# Reshaping a minibinder against a PqqD family protein

The target, a PqqD family protein from Methylomarinovum (possibly one domain of it): MNRQQRYHIPDYVLFQQLENETVLLNLEDGYYYGLDDLGTRIWQMLKQGDSLGECLEWILENYEVSPEQAEKDLEALIRHMTEKGLIEPAGS

The starting binder, 85 residues long: SKKKYSEEGNYLGLSLREDNEPMLLELEKRFLNPLIDDFEKVKDEPGKREELEKILDPMEKLLDIMGDNAPEGRKKYEEYKKILQ

A model of the two together, with the target as the first chain:
């Protein structure tokens, strides 16, 4: 994991937050996605420019989880969102 | 105090849930109507053309996704385009 990596949200991704969920719509392909409360918090952190390292630290401060498991799960979420065109690397 | 992360190996909140068939009501309620509201808030303000154009772009793409199932939204979009001509 590159802990300094940051992301931005492409202009073709629409999102709305309702309570503890986020709904995402990729206007390029019409696919629709959801994030629950933890995923919503990570989405908000990425959108405001936080790095992967900052996201990981927030998870570890707020959840009872090992660093290894949190890193693995965060990497998986980032990979899935990237593959679906919901985020793009910033400054690469 | 910290929250439990998983009770049964479930990766709560870090999974991307893919909805295969969003209901048209969900698309209308969550995306189309807010875009209409955003346009309506600023349409009468002078000097806001670029902001209004940034609302129309995603609105058109959303209506294309919705197809024939949003005729009133398509009508609104066409009216808004005339405002910006």
């Amino acid at each position: 994991m590159n802990r300094q990596q940051r992301y931005h949200i492409p202009d073709y991704v629409l999102f709305q937050q309702l309570e503890n969920e986020t709904v995402l719509l990729n206007l390029e392909d019409g696919y629709y996605y959801g994030l629950d409360d933890l995923g919503t918090r990570i989405w908000q952190m990425l959108k405001q420019g936080d790095s992967l390292g900052e996201c990981l630290e927030w998870i570890l401060e707020n959840y009872e989880v090992s660093p290894e498991q949190a890193e693995k799960d965060l990497e998986a979420l980032i990979r899935h969102m990237t593959e679906k065109g919901l985020i793009e690397p910033a400054g690469s | 105090s910290k929250k439990k992360y998983s009770e049964e190996g479930n990766y709560l909140g870090l999974s991307l849930r893919e909805d295969n068939e969003p209901m048209l009501l969900e698309l209308e309620k969550r995306f189309l109507n807010p875009l209409i509201d955003d346009f309506e808030k600023v349409k009468d303000e002078p000097g806001k053309r670029e902001e209004l154009e940034k609302i129309l772009d995603p609105m058109e793409k959303l209506l294309d996704i919705m197809g024939d199932n949003a005729p009133e939204g398509r009508k609104k979009y066409e009216e808004y385009k005339k405002i910006l001509q």

The site spans the target's helices and strands. The binder's long N-terminal loop passes target Tyr63, Leu38 and Asp73, tucks its Leu16 among target Tyr33, Leu35, His80, Met81 and Leu86, and pairs backbones with target Gly34 and Tyr32. Two binder helices cover a largely hydrophobic surface around target Leu14, Val23, Leu25 and Leu27.

All structures and binding effects here are predicted from computer-built complexes, not measured. Each mutant carries substitutions in the binder and is compared with its parent, the best design so far.

## 1. Lys2Ala, Leu12Ile, Leu62Phe

The Lys2Ala, Leu12Ile and Leu62Phe mutant is predicted to bind far worse, so the parent stays. Binder Lys2 hydrogen-bonds to the backbone of target Leu60 and lies along Glu61 to Glu64, a reach alanine lacks. The two replaced leucines only graze the target. The mutant cannot be placed reliably, leaving the cause open.

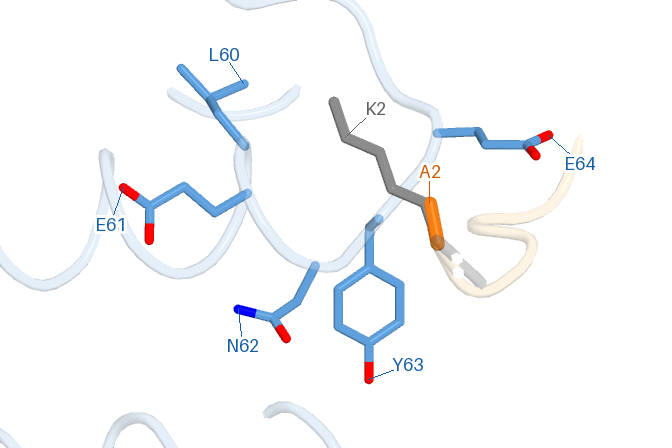
Lys2Ala, with the old side chain gray, the new one orange, and target Leu60 to Glu64 blue. These views use one predicted model apiece and draw its polar contacts as dashes; only those that persist from model to model count as bonds in the text.

## 2. Tyr5Phe, Leu12Val, Leu16Ser

Given Tyr5Phe, Leu12Val and Leu16Ser, the model expects essentially unaltered binding, and the parent is kept. Phenylalanine loses the hydrogen bond to target Asp73, and serine keeps only target Tyr33 from the leucine's pocket. Meanwhile, binder Val12 settles against target Leu38 and Leu77, and binder Lys3 gains a salt bridge to target Asp37. Gains may offset losses.

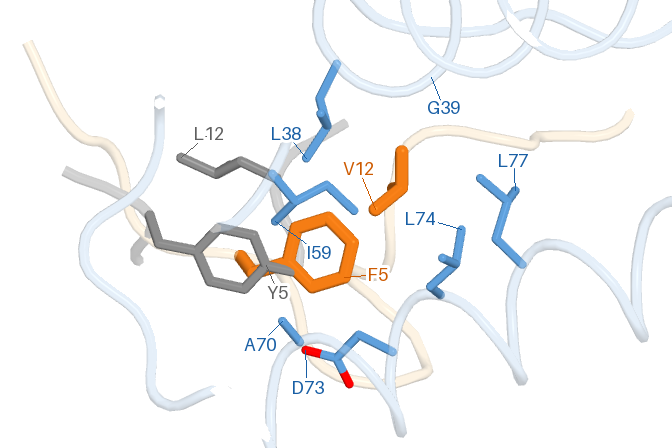
Tyr5Phe and Leu12Val with target Leu38, Ile59, Asp73 and Leu77.

## 3. Lys2Trp, Leu14Val

Set against the parent, the Lys2Trp and Leu14Val mutant is about equal in predicted binding and is not adopted. Tryptophan still touches target Tyr63 and Glu64 but drops the bond to target Leu60, while the shorter valine leaves target Leu38 and Asp73. Binder Lys3 also loses its backbone hydrogen bonds. These losses appear to cost surprisingly little.

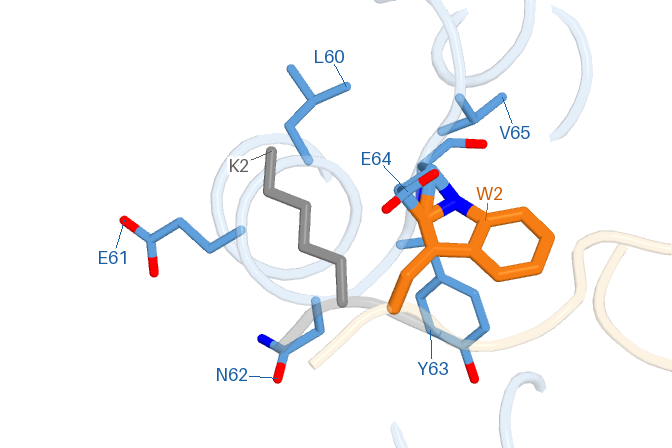
Lys2Trp beside target Leu60 to Val65.

## 4. Tyr11Phe, Leu14Asn, Phe31Tyr

Modelled together, Tyr11Phe, Leu14Asn and Phe31Tyr appear to impair binding severely and are discarded. In the parent, Tyr11 has no steady partner, Leu14 touches target Leu38 and Asp73, and Phe31 nestles among target Leu14, Phe15, Val23 and Leu25. Burying polar groups at the latter two positions could be costly, but there is no trustworthy mutant complex to confirm it.

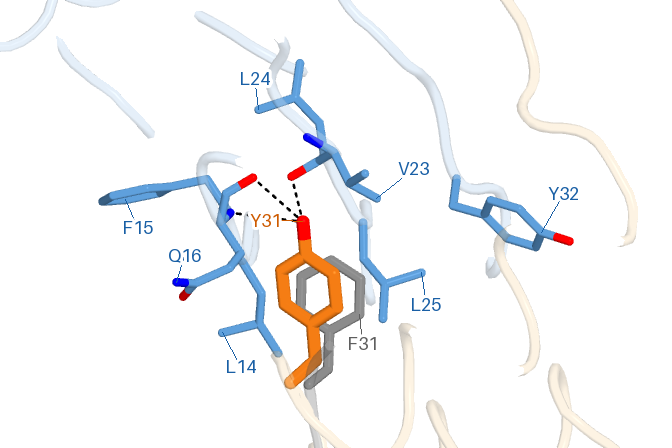
Phe31Tyr among target Leu14, Phe15, Val23, Leu25 and Tyr32.

## 5. Tyr5Phe, Leu35Tyr

For the Tyr5Phe and Leu35Tyr mutant, predicted binding is worse, and the parent stands. Phenylalanine lacks the hydroxyl for bonding to target Asp73, while binder Leu35, in the first helix, has no lasting target contact. The mutant's placement is uncertain. Mutant 2 tolerates Tyr5Phe, which casts suspicion on Leu35Tyr, although the accompanying substitutions differ.

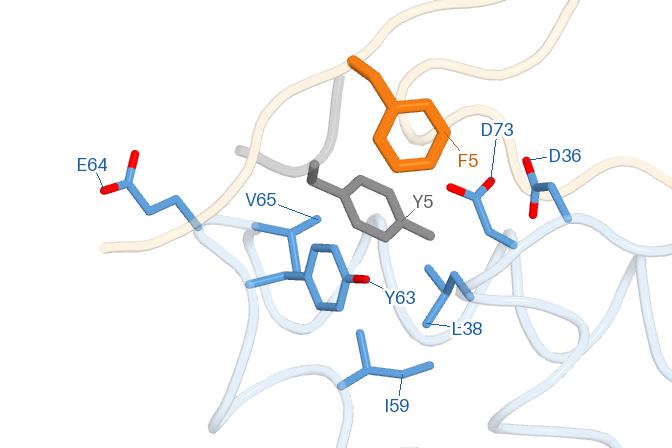
Tyr5Phe overlaid on the parent's pose, with target Leu38, Tyr63 and Asp73.

## 6. Lys3Asp, Tyr5Leu, Phe31Trp

With Lys3Asp, Tyr5Leu and Phe31Trp, the model expects diminished binding, so none is retained. No dependable pose emerges. Aspartate may be repelled near target Glu64, leucine cannot make tyrosine's bond to target Asp73, and tryptophan may crowd the target's strands.

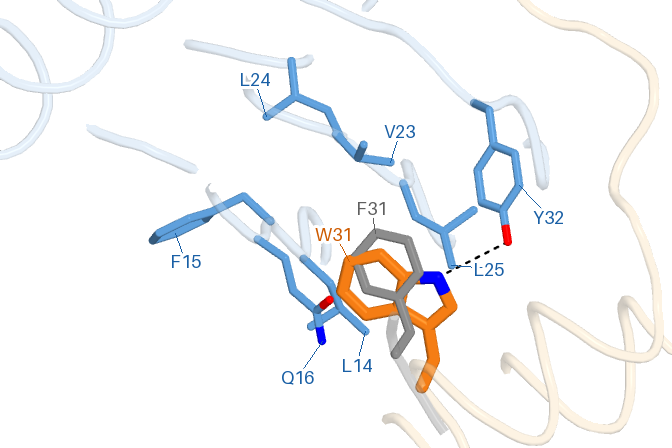
Phe31Trp with target Leu14, Phe15, Val23 and Leu25.

## 7. Lys2Arg, Phe31Tyr

Compared with the parent, the Lys2Arg and Phe31Tyr mutant is far inferior in computed binding and is dropped. Both substitutions look conservative, yet the model finds no convincing arrangement. Arginine preserves the charge near target Glu61 and Glu64, whereas tyrosine brings a hydroxyl to a hydrophobic patch. Phe31Tyr, shared with mutant 4, is the likelier cause, though it is not tested alone.

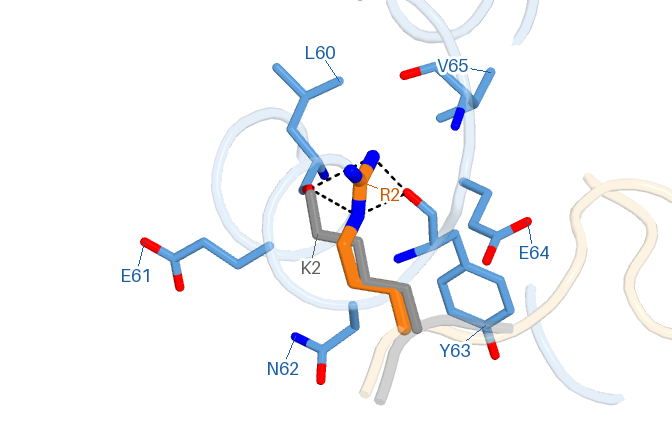
Lys2Arg alongside target Leu60 to Val65.

## 8. Asp19Leu, Arg30Leu

Here Asp19Leu and Arg30Leu are modelled, and they appear to enhance binding. Binder Leu19 preserves the backbone hydrogen bond with target Tyr32 and extends its packing to target Tyr33 and Gly34. In the first helix, binder Leu30 rests on target Leu18 and Val23, as arginine does, and adds a backbone hydrogen bond to target Gln16.

Leucine plausibly suits these surfaces because, unlike a charged side chain, it sheds water easily on burial. Although binder Phe31 loses touch with target Tyr32, this mutant becomes the parent.

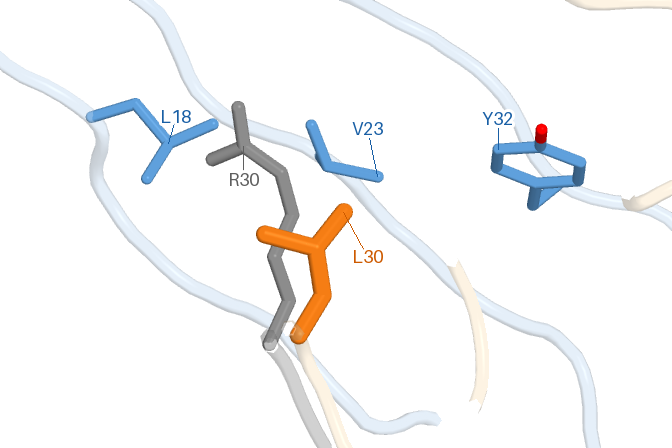
Arg30Leu with target Leu18, Val23 and Tyr32.

## 9. Lys3Thr, Leu14Val, Glu21Leu

The Lys3Thr, Leu14Val and Glu21Leu mutant is predicted to bind worse and is set aside. Binder positions 3 and 21 contact the target as before. Valine, however, leaves target Leu38, Asp73 and Leu77, and binder Gly13 loses its backbone bond to target Gly39. Since mutant 3 tolerates Leu14Val, the shorter side chain is an incomplete explanation.

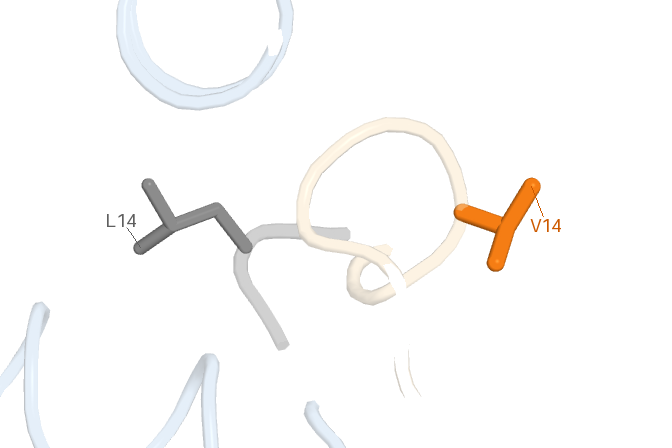
Leu14Val, with the parent overlaid on the new pose and no target residue near enough to draw.

## 10. Lys2Pro, Asn10Ser, Asn20Asp

Given Lys2Pro, Asn10Ser and Asn20Asp, the model expects improved binding, and all three carry forward. Of lysine's partners, proline keeps only target Tyr63, and the other two positions remain peripheral. The loop's contacts shift: binder Leu12 gains target Leu38, Leu74 and Leu77, while binder Gly13 and Leu14 give up contacts. This hydrophobic repacking may help, but no single substitution can be credited.

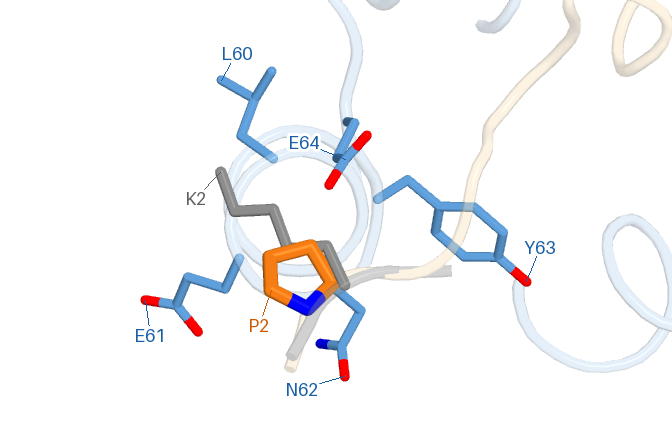
Lys2Pro next to target Leu60 to Glu64.

## 11. Tyr5Ile, Met23Glu

Against the parent, the Tyr5Ile and Met23Glu mutant shows superior predicted binding and takes its place. Isoleucine merely brushes target Glu64, giving up tyrosine's packing and its bond to target Asp73. Binder position 23 has no stable contact before or after. A new salt bridge from binder Lys4 to target Asp37 may compensate, but the contacts explain the gain poorly.

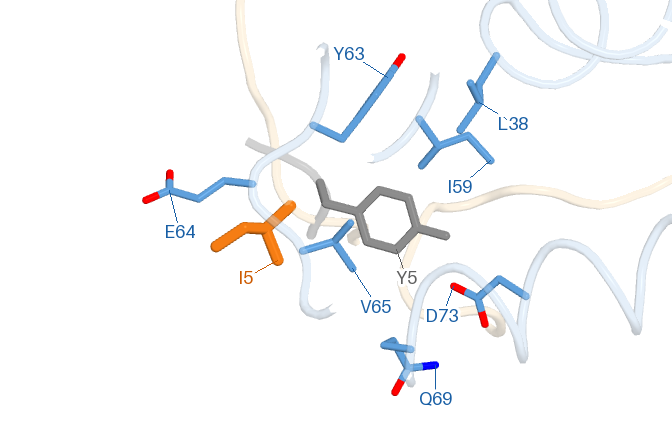
Tyr5Ile with target Leu38, Tyr63, Glu64 and Asp73.

## 12. Ile5Tyr, Leu27Asn, Glu45Gln

In the model, Ile5Tyr, Leu27Asn and Glu45Gln appear to impair binding, so the parent remains. Neither the restored tyrosine nor binder position 45 holds a target contact. Binder Asn27 trades a faint touch on target Leu25 for a hydrogen bond to target Tyr32, but binder Glu26 loses its own bond to that residue. The exchange may bring little, and binder Tyr11 also leaves target Gln69.

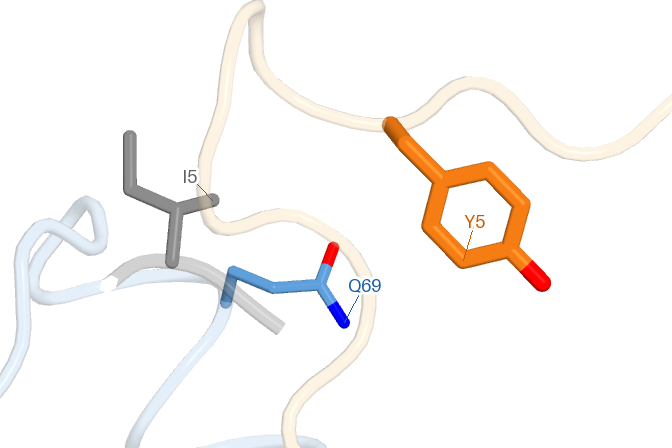
Ile5Tyr near target Gln69, with the parent overlaid on the new pose.

## 13. Asp20Trp, Glu26Phe

For the Asp20Trp and Glu26Phe mutant, computed binding is far worse, and neither substitution is kept. In the parent, Asp20 grazes target Tyr32 and Glu26 hydrogen-bonds to it. Neither new ring finds a steady partner, so the mutant seems to trade a polar interaction for unused hydrophobic bulk.

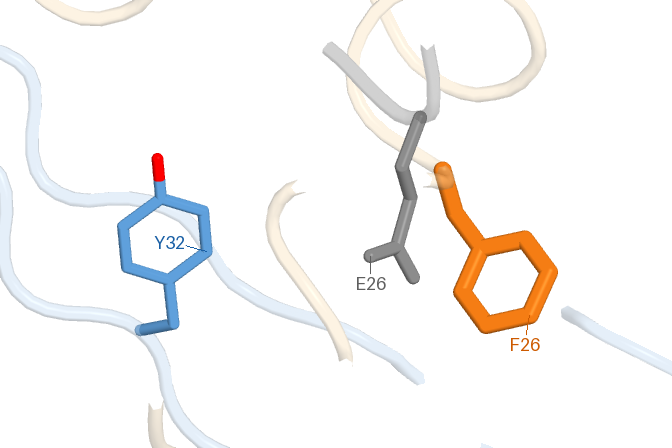
Glu26Phe beside target Tyr32.

## 14. Arg17Thr, Glu18Ala, Glu26Met

With Arg17Thr, Glu18Ala and Glu26Met, the model expects weaker binding, leaving the parent in place. Threonine maintains the backbone bond to target Gly34. Alanine, though, removes the salt bridge to target Lys84, and methionine touches target Tyr32 without hydrogen-bonding. Losing these polar interactions may account for the decline.

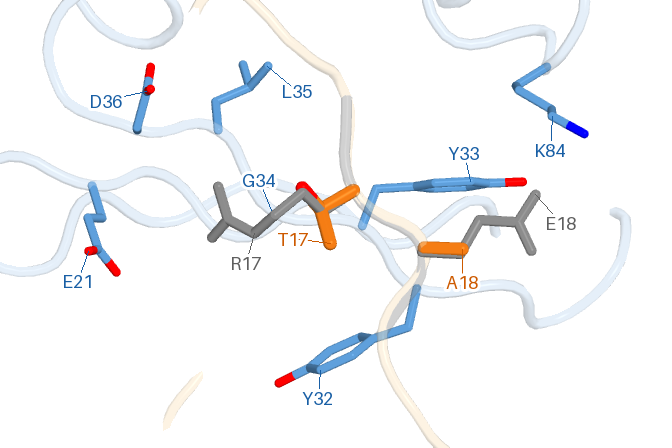
Arg17Thr and Glu18Ala with target Tyr33, Gly34 and Lys84.

## 15. Leu62Phe, Ile65Phe

Set beside the parent, the Leu62Phe and Ile65Phe mutant is inferior in predicted binding and is rejected. In the binder's second helix, position 62 moves from target Leu27 to target Leu14 and Leu25, while position 65 adds target Gly30. Elsewhere, binder Glu26 loses target Tyr32. The larger rings may disturb how the helices sit, despite making more local contact.

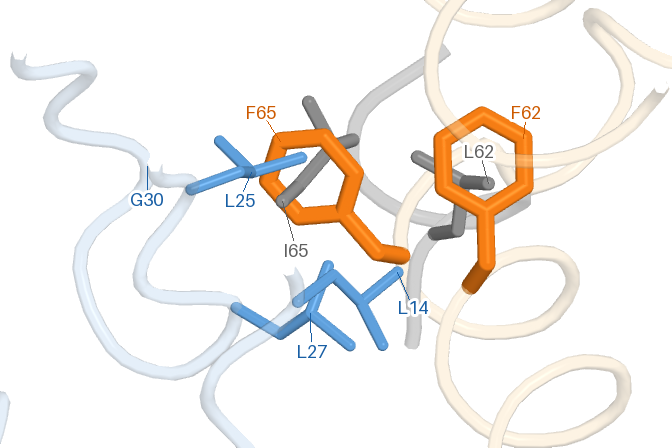
Leu62Phe and Ile65Phe with target Leu14, Leu25, Leu27 and Gly30.

## 16. Lys4Met, Ser10Val

When modelled, Lys4Met and Ser10Val appear to weaken binding greatly, and the parent is retained. Methionine loses the salt bridge to target Asp37 and the contact with target Tyr63, while valine loses serine's light touch on target Asp73. The binder shifts and its Lys3 disengages, suggesting that Lys4 helps tether this parent's N-terminus.

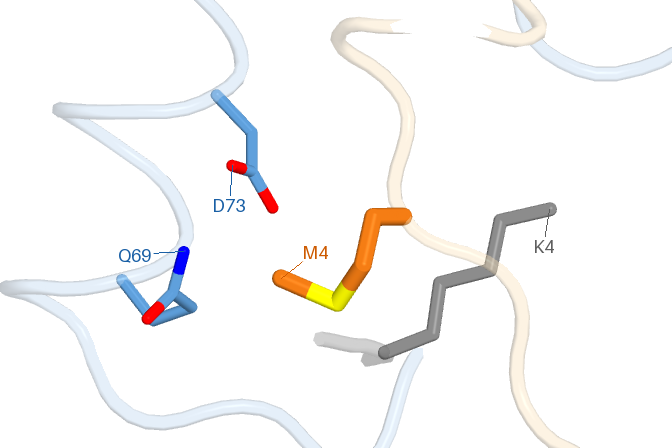
Lys4Met with target Gln69 and Asp73, the parent overlaid on the new pose.

## 17. Ser15Pro, Ile65Lys

The Ser15Pro and Ile65Lys mutant is predicted to bind far worse and goes no further. It docks differently: position 15 moves from near target Gly34 and Leu35 to target Tyr31, and lysine bonds to the backbone of target Glu28 instead of covering target Leu27. Proline may distort the loop just before its backbone pairing, and lysine may suit the hydrophobic surface poorly.

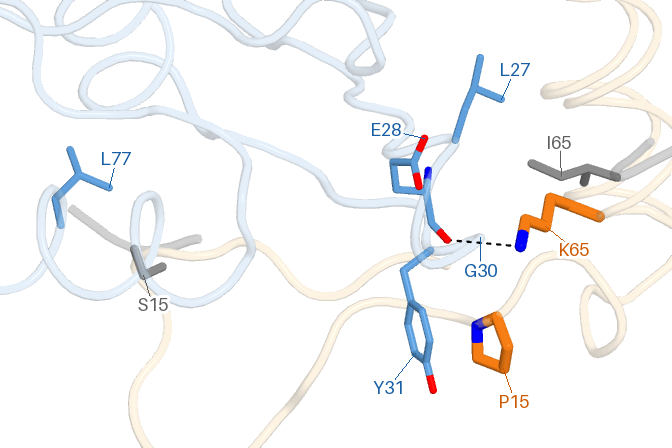
Ile65Lys and Ser15Pro with target Leu27, Glu28, Gly30, Tyr31 and Leu77.

## 18. Ile5Tyr, Leu24Pro, Leu27Asn

Given Ile5Tyr, Leu24Pro and Leu27Asn, the model expects improved binding, and all three are adopted. Binder Tyr5 now lies against target Gln69 and Asp73, and binder Asn27 hydrogen-bonds to target Tyr32. Binder Glu21, Phe31 and Ile65 gain packing, although the salt bridge to target Asp37 disappears.

Mutant 12 shares two of these substitutions, so the difference lies in adding Leu24Pro, omitting Glu45Gln, or both. Binder Pro24 has no steady target contact, but it might help by shaping the start of the first helix.

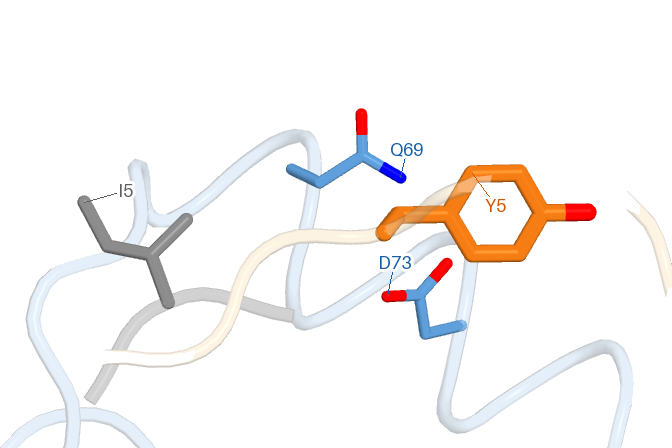
Ile5Tyr with target Gln69 and Asp73, the parent overlaid on the new pose.

## The resulting design

Mutant 18 is the best overall, with predicted binding far better than the start and a confidently modelled interface. It carries Lys2Pro, Asn10Ser, Asp19Leu, Asn20Asp, Met23Glu, Leu24Pro, Leu27Asn and Arg30Leu, with position 5 back to tyrosine.

Its sequence: SPKKYSEEGSYLGLSLRELDEPEPLENEKLFLNPLIDDFEKVKDEPGKREELEKILDPMEKLLDIMGDNAPEGRKKYEEYKKILQ

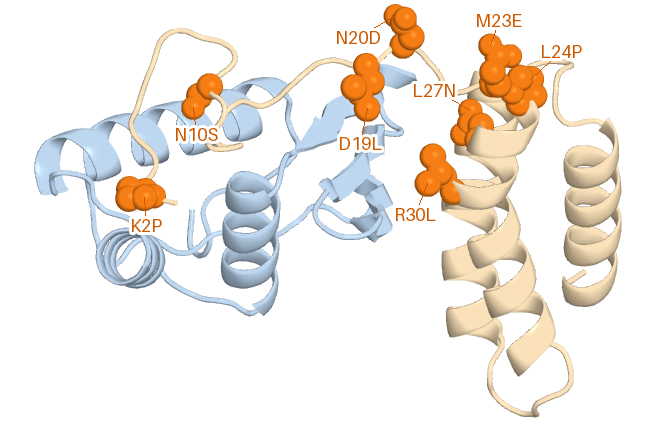
The final complex, with the target pale blue, the binder pale orange, and side chains that differ from the start as orange spheres.

## What this target wants

The predictions favor an extended binder loop whose backbone at positions 13, 17 and 19 pairs with target Gly39, Gly34 and Tyr32. They favor leucines at binder positions 19 and 30, tested as a pair, and phenylalanine at 31 against the target's hydrophobic strands. Binder Leu16 fills the pocket by target Met81, though one mutant tolerates its loss, and Ile65 covers target Leu27. Target Tyr32 seems to suit a polar partner, such as binder Glu26 or Asn27. Binder positions 2 and 5 are more adaptable, with effects that depend on the surrounding sequence.

The predictions disfavor mutants with tyrosine or tryptophan at binder position 31, aromatic bulk at 20 and 26 or at 62 and 65, or proline at 15 with lysine at 65. Replacing the charged side chains at 4, 18 and 26 with nonpolar ones also accompanies weaker predicted binding. Each of these warnings comes from combined substitutions, so it applies most firmly to the combination tested.